# A helical minibinder against YbeY

A phenylalanine on a strand of endoribonuclease YbeY marks the site explored here, flanked by loop leucines and several acidic side chains. An 83-residue minibinder meets it with helices 1 and 3. All structures and binding outcomes come from computer prediction, and none has been measured in an experiment.

Target sequence: MILSDEKCDFLESIASFLSPKDVELVFVDSKEMQEINLEQRKQDKTTDVLSFPLENIDESLPLGSVVINVDLAKEKAKELGHSYEEEISLLFIHAMLHLLGFDHENDNGEMREKEKELIEHFNLPKSLIVRTLED

Starting binder: DEELEIIRRIAATARIARRRRLRRLRRYGEDEDDERDRRFRRAYRELEEFLESNPESPESYRELIEAFLEVLRELREFLRSDQ

Backbone model:
Amino acid sequence: MILSDEKCDFLESIASFLSPKDVELVFVDSKEMQEINLEQRKQDKTTDVLSFPLENIDESLPLGSVVINVDLAKEKAKELGHSYEEEISLLFIHAMLHLLGFDHENDNGEMREKEKELIEHFNLPKSLIVRTLED
Amino acid sequence: DEELEIIRRIAATARIARRRRLRRLRRYGEDEDDERDRRFRRAYRELEEFLESNPESPESYRELIEAFLEVLRELREFLRSDQ
């Protein structure tokens, strides 16, 4: 189940497919994302998505927290010619995989392959598969 | 130490979620959120006190986890507005 300050029903099927645990999801603007980065990661800049896994800390906790920058999501969707919800879905998939322990910087492509499978499973535009490769 | 920083990060995002919800509620003129807001703020203050103590024992760590879960429970109740 997704705990969020905004309705995100379109993401619930993705969340439940990946984990039975709760996940916190917060939609922020670029200024709020910059504040989170400055306070928590000691970086004074903004980004499109952050994930904070909790499962590794204690099994009684929720899966983790996901923060999505809606400003950047809208910009990227317009730039790439897909919908806002499709962009949010991609960012959410990416963050959920990080919460589940995937790490594309230290793997052999397992995260990228999983993202491709999920994009196809949820009938998201195949152009998003190319986008995941850029990260 | 690393785990404490992750808890701090999530608590900060919970506070942002509350702040965004409060802005939305003010546009609608809702009143019953004062009690839910007060409960969240109390839970958050208690969590901060545990974080400042920098818990080192298993018992202190367990108390921190329970305080953190309380913040999440109160956030959930605050966000559940079934209006």

Every change is made in the binder. Each design is built on and compared with the baseline, the best design up to that point.

## Helix 1 along the target's strands

What does A17K do to the binder's Ala17, which rests against the target's Asp5 and Val26? Predicted affinity decreases sharply, and no reliable bound arrangement emerges. Lysine could in principle pair with Asp5, but its long, charged side chain probably fits poorly here.

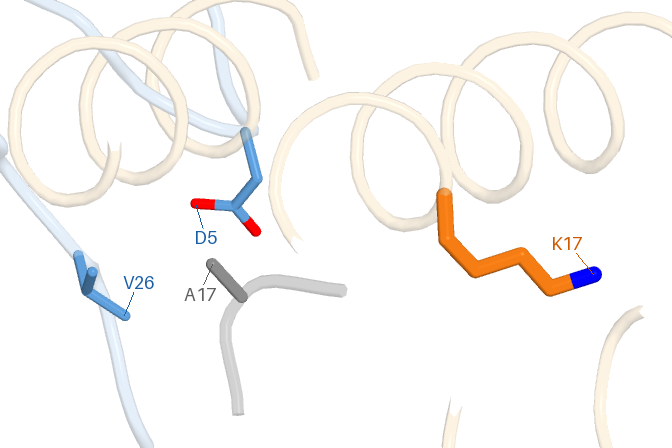
A17K is overlaid on the earlier pose near target Asp5 and Val26, with the old side chain gray, the new one orange and target residues blue. Throughout, dashed lines are the polar contacts of just the one model drawn; some don't hold up in repeat predictions, and the text doesn't count them.

How does R9E fare, given that Arg9 contacts the target's Phe52 and hydrogen-bonds to the Gln40 backbone? Predicted affinity is about unchanged, and the baseline stays. Glu9 touches the target's Leu54 and bonds to the Glu55 backbone, gains perhaps offset by the like charge of Glu55 and by contacts lost elsewhere.

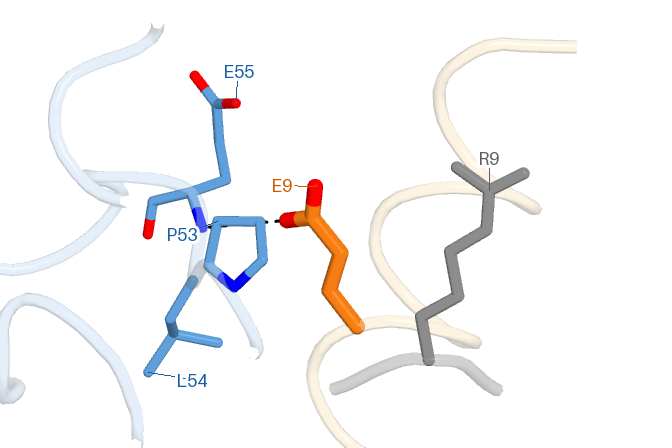
R9E is shown in the new pose beside target Pro53, Leu54 and Glu55.

## Both helices and the Leu54–Pro62 loop

What follows when F68Y adds a hydroxyl to a ring lying against the target's Leu54 and Leu61? The predicted effect is positive, and this design becomes the baseline. Tyr68 keeps both contacts and adds the target's Pro62, so broader coverage of this nonpolar loop may explain the gain.

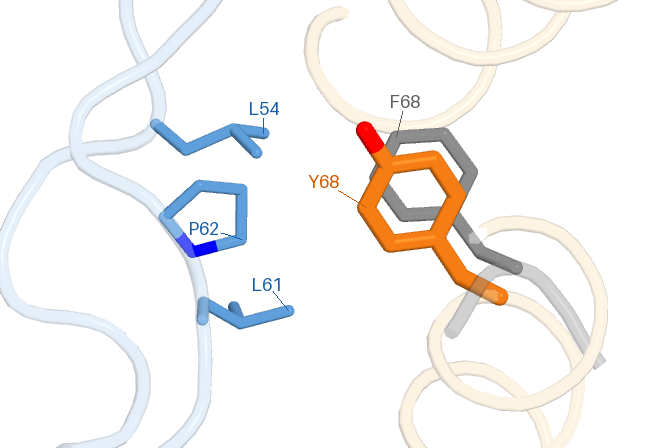
F68Y is shown with target Leu54, Leu61 and Pro62.

What about R9F/R15Q/Y68K/L69I? In this baseline, Arg9 only grazes the target's Pro53 to Glu55, and Arg15 its Glu39 and Gln40, while Tyr68 covers the loop and Leu69 meets its Ser60 and Leu61. The set is predicted to diminish binding greatly, leaving no dependable pose. A charge in place of the ring is one suspect, but this design cannot separate the four changes.

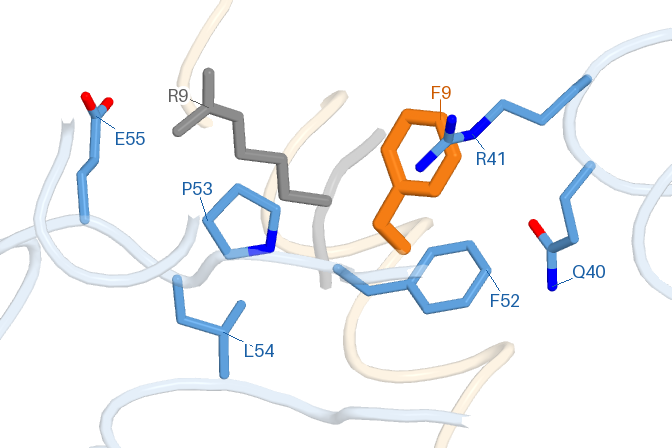
R9F is overlaid on the earlier pose near target Gln40, Phe52, Pro53 and Leu54.

How does the binder respond to A12L/R20E/R27S/L72M? Ala12 touches the target's Gln40 and Phe52, Arg20 pairs with its Glu24 and bonds to its Leu3 backbone, Arg27 has no steady partner, and Leu72 meets its Pro62. The predicted effect is strongly negative. Leu12 and Met72 keep those neighbors, but Glu20 loses the salt bridge and sits near the target's Asp5, so repulsion may contribute.

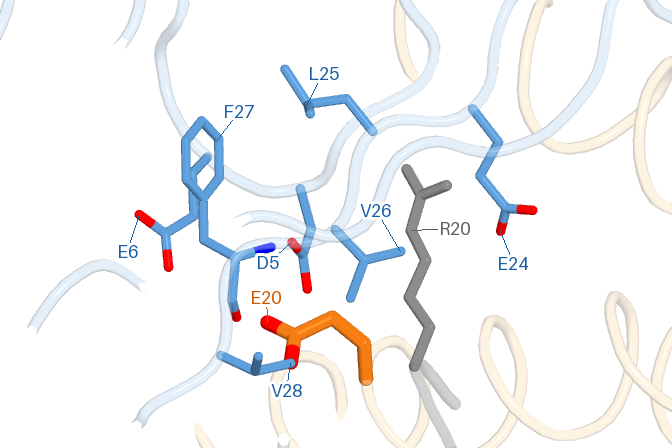
R20E is shown with target Asp5, Glu6, Glu24 and Val26.

What happens with R15I, where the arginine only brushes the target's Glu39 and Gln40? Predicted affinity falls steeply. Ile15 has no lasting partner, and the contacts do not explain so large a loss.

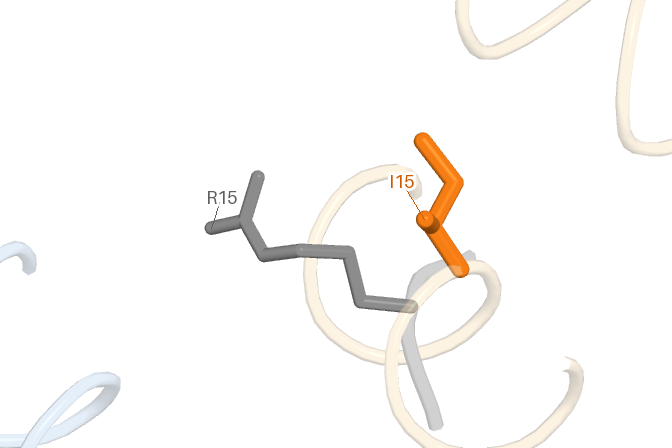
R15I is shown in the new pose, with no target residue close enough to draw.

What does Y68K do alone, replacing the ring against the target's Leu54, Leu61 and Pro62? It is predicted to diminish binding severely. Lys68 makes no steady contact, suggesting that a flexible, charged side chain cannot cover this nonpolar patch. This change could by itself account for the earlier R9F/R15Q/Y68K/L69I result.

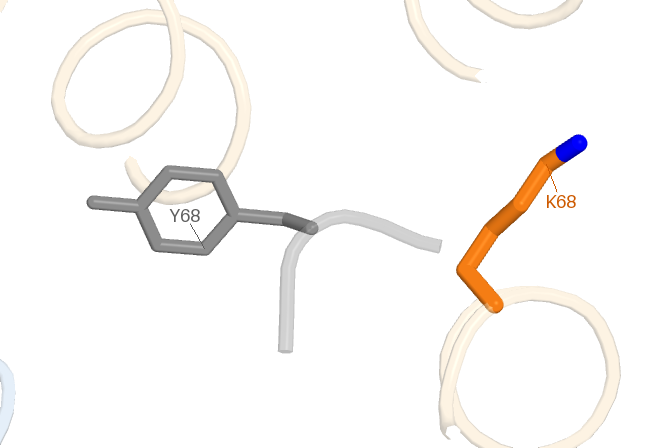
Y68K is shown in the new pose, with no target residue within drawing range.

## Contacts toward the target's N-terminus

Where does R9E/R20Y/R27Y/L79N lead? Arg9 skims the target's Pro53 to Glu55, Arg20 pairs with its Glu24, Arg27 is free, and Leu79 touches its Asp5. Predicted affinity decreases greatly. Tyr20 contacts Asp5 without a salt bridge, Glu9 lies near the like-charged Glu55, and Asn79 bonds to the target's Ser4 backbone. The binder's Ile65 also loses its loop contacts, and no single cause can be assigned.

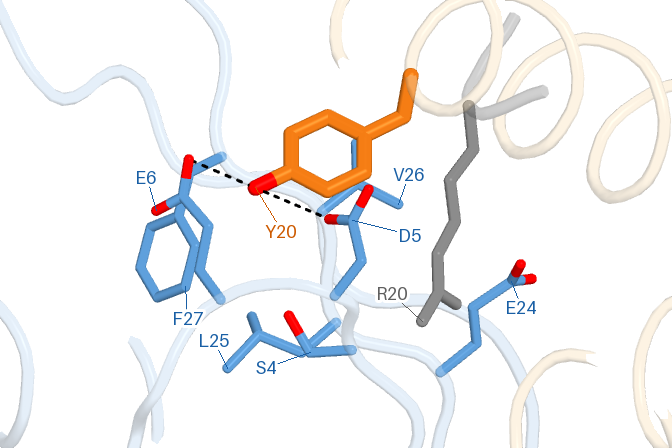
R20Y is shown with target Ser4, Asp5, Glu24 and Val26.

## Helix 3 beside Leu61

Does side-chain shape matter in I65L, where isoleucine touches the target's Asp58 and Leu61? The predicted effect is negative. Leu65 keeps the same partners, so the contacts offer no explanation, though different branching may fit less snugly.

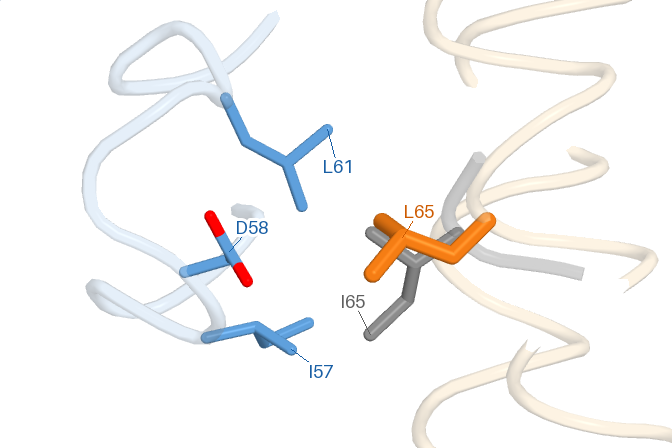
I65L is shown with target Ile57, Asp58 and Leu61.

And L69A, which shortens a side chain resting on the target's Ser60 and Leu61? Predicted affinity decreases. Ala69 hardly reaches either residue, and the lost nonpolar packing is the likely cost.

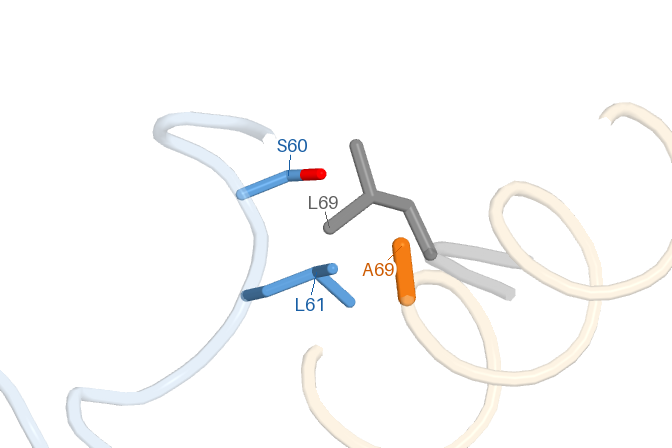
L69A is shown with target Ser60 and Leu61.

## The acidic patch and the strand face

What comes of R20A/R23Q/L75F/R76D? The binder's Arg20, Arg23 and Arg76 form salt bridges with the target's Glu24, Glu32 and Asp22, respectively, while Leu75 lies just within reach of Glu24. The predicted effect is strongly negative, with no trustworthy pose. Removing three positive charges and adding an acid probably suits this acidic surface poorly, although the larger Phe75 could also contribute.

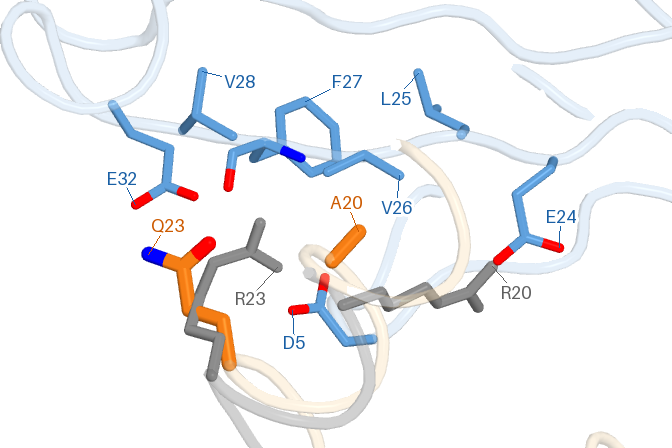
R20A and R23Q are shown with target Asp5, Glu24 and Glu32.

How does R9H affect a position in only light contact with the target's Pro53 to Glu55? It is predicted to diminish binding. The pose shifts, and His9 hydrogen-bonds to the target's Gln40 and Ser65, while the binder's Thr13 loses contact with Phe52. The new bonds may not repay that rearrangement.

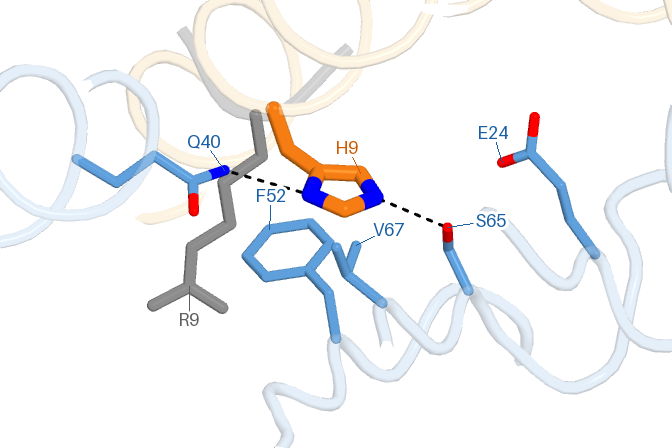
R9H is shown in the new pose with target Gln40, Phe52 and Ser65.

What is the result of R9Y/R20I/L72K/R76K? Arg9 is loosely engaged, Arg20 and Arg76 pair with the target's Glu24 and Asp22, and Leu72 meets its Pro62. Predicted affinity holds roughly level, and the baseline stays. Tyr9 reaches the target's Pro53 and Ile57, Ile20 and Lys72 both touch Glu24, and Lys76 keeps the Asp22 bridge. The binder's Arg23 gains a bridge to the target's Asp5, which may help make up for losing Arg20.

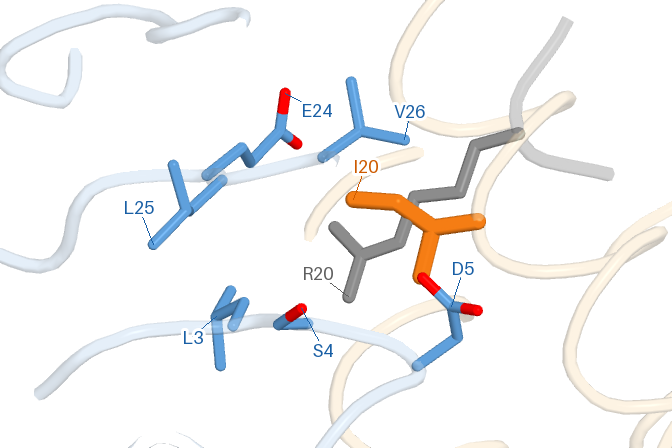
R20I is shown with target Ser4, Asp5 and Glu24.

What happens when T13V swaps a hydroxyl for a methyl beside the target's Phe52 and Leu54? Predicted affinity increases, making this the new baseline. In a shifted pose, Val13 contacts the target's Phe52, Ser65 and Val67. A nonpolar group of similar size is probably easier to bury on this largely hydrophobic face.

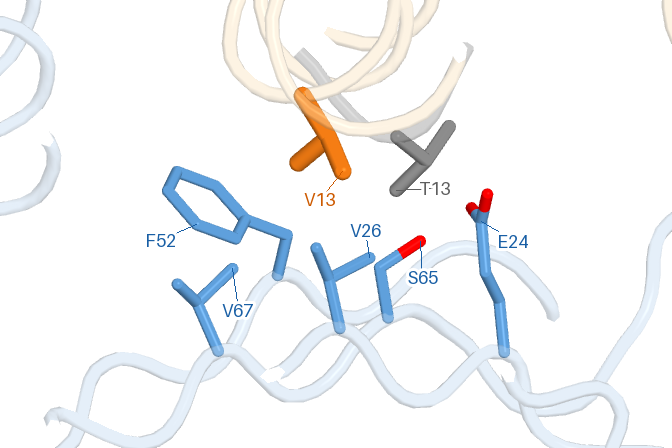
T13V is shown in the new pose with target Phe52, Ser65 and Val67.

## Helix 1 around Phe52 and Glu24

How does E2Q/V13P/Y61F/R76E fare? The binder's Glu2 touches the target's Ile57, Val13 sits on the strand face, Tyr61 bonds to the target's Asp58, and Arg76 pairs with its Asp22. Predicted affinity drops heavily, and no credible pose is found. Proline may distort the middle of helix 1, and Glu76 may repel Asp22, but neither is tested alone.

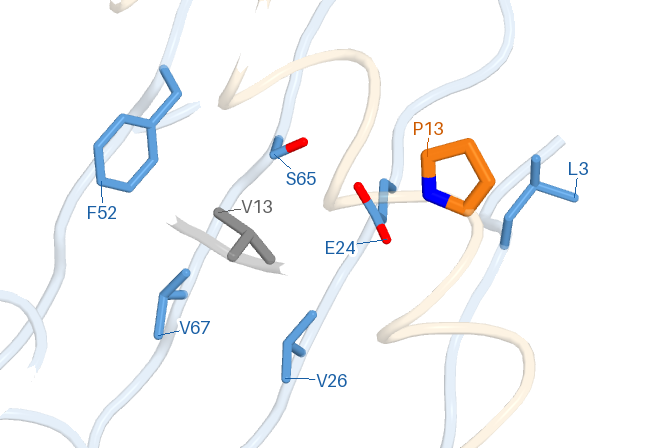
V13P is overlaid on the earlier pose near target Phe52, Ser65 and Val67.

What about R9K, now that Arg9 lies along the target's Phe52, Pro53 and Leu54 and bonds to the Pro53 backbone? The predicted effect is strongly negative. Lys9 has no steady partner, and the start of helix 1 loses contacts with the target's Ile57 and Leu54. Keeping the charge appears insufficient to hold this pose.

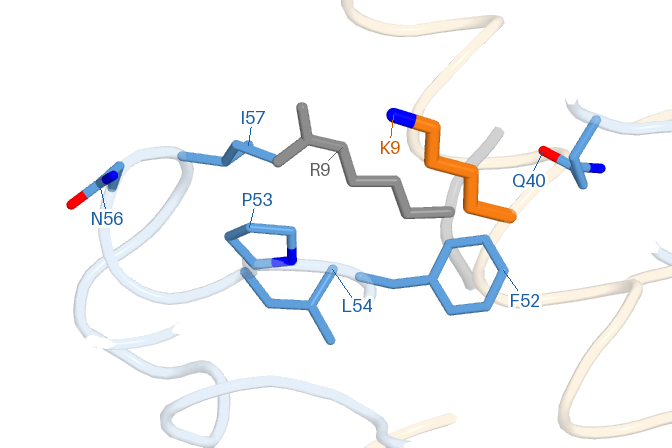
R9K is shown with target Phe52, Pro53 and Leu54.

What does R9P/A17I/Y68L/L72I bring? Arg9 has those same partners, Ala17 touches the target's Val26, Tyr68 covers the loop and bonds to its Glu24, and Leu72 meets its Leu3 and Pro62. The set is predicted to boost binding and becomes the baseline. The pose shifts: Pro9 meets the target's Gln40 and Phe52, Ile17 its Ser4, Asp5 and Glu24, Leu68 its Leu61, and Ile72 its Pro62. The binder's Ile10 gains the target's Phe52 and Gly64. A better overall nonpolar fit is plausible, but no one change can be credited.

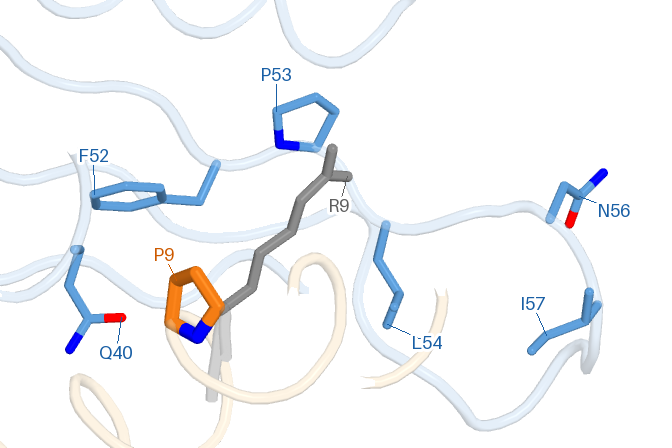
R9P is shown with target Gln40, Phe52 and Pro53.

Does A14S alter anything, where alanine only grazes the target's Glu24? The predicted effect is neutral, and the baseline is kept. Ser14 hydrogen-bonds to Glu24, perhaps merely replacing bonds that both groups would make with water.

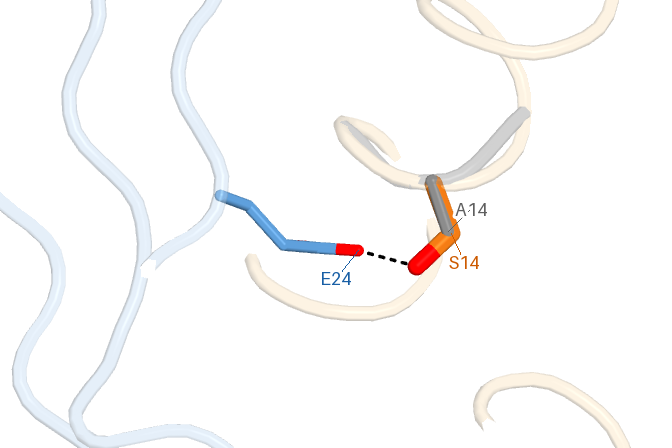
A14S is shown with target Glu24.

## What the predictions favor

The best design carries R9P/T13V/A17I/F68L/L72I relative to the start, with position 68 passing through tyrosine. Its predicted affinity is far higher than the starting binder's, and its interface is modelled with confidence.

Final binder: DEELEIIRPIAAVARIIRRRRLRRLRRYGEDEDDERDRRFRRAYRELEEFLESNPESPESYRELIEALLEVIRELREFLRSDQ

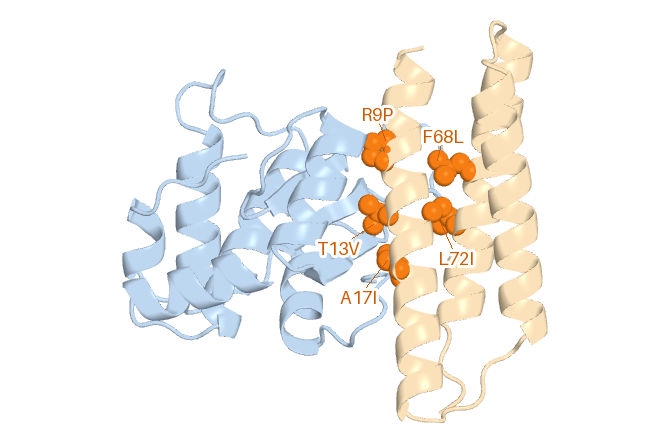
The whole final complex shows the target in pale blue, the binder in pale orange and side chains that differ from the start as orange spheres.

On helix 1, the predictions favor nonpolar side chains at binder positions 6, 10, 13 and 16, facing the target's Leu54, Phe52, Ser65 and Ile36. Valine at 13 is supported by a single change, whereas Pro9 and Ile17 are supported only as part of a set.

On helix 3, they favor hydrophobic cover for the target's Ile57, Leu61 and Pro62: isoleucine at 65, tyrosine or (within that set) leucine at 68, leucine at 69, and leucine or isoleucine at 72. The binder's Leu75 and Leu79 cover the target's Leu3.

Positive charge suits the acidic rim. In the final model, the binder's Arg20 pairs with the target's Asp5, Glu6 and Glu32, and Arg76 with its Asp22, although one combination tolerates Ile20 and Lys76.

The predictions argue against lysine at 9, 17 or 68, histidine at 9, isoleucine at 15, leucine at 65 and alanine at 69. Acids at 20 or 76 and proline at 13 are also suspect, though seen only in combinations. An extra hydrogen bond alone is no assurance of higher predicted affinity.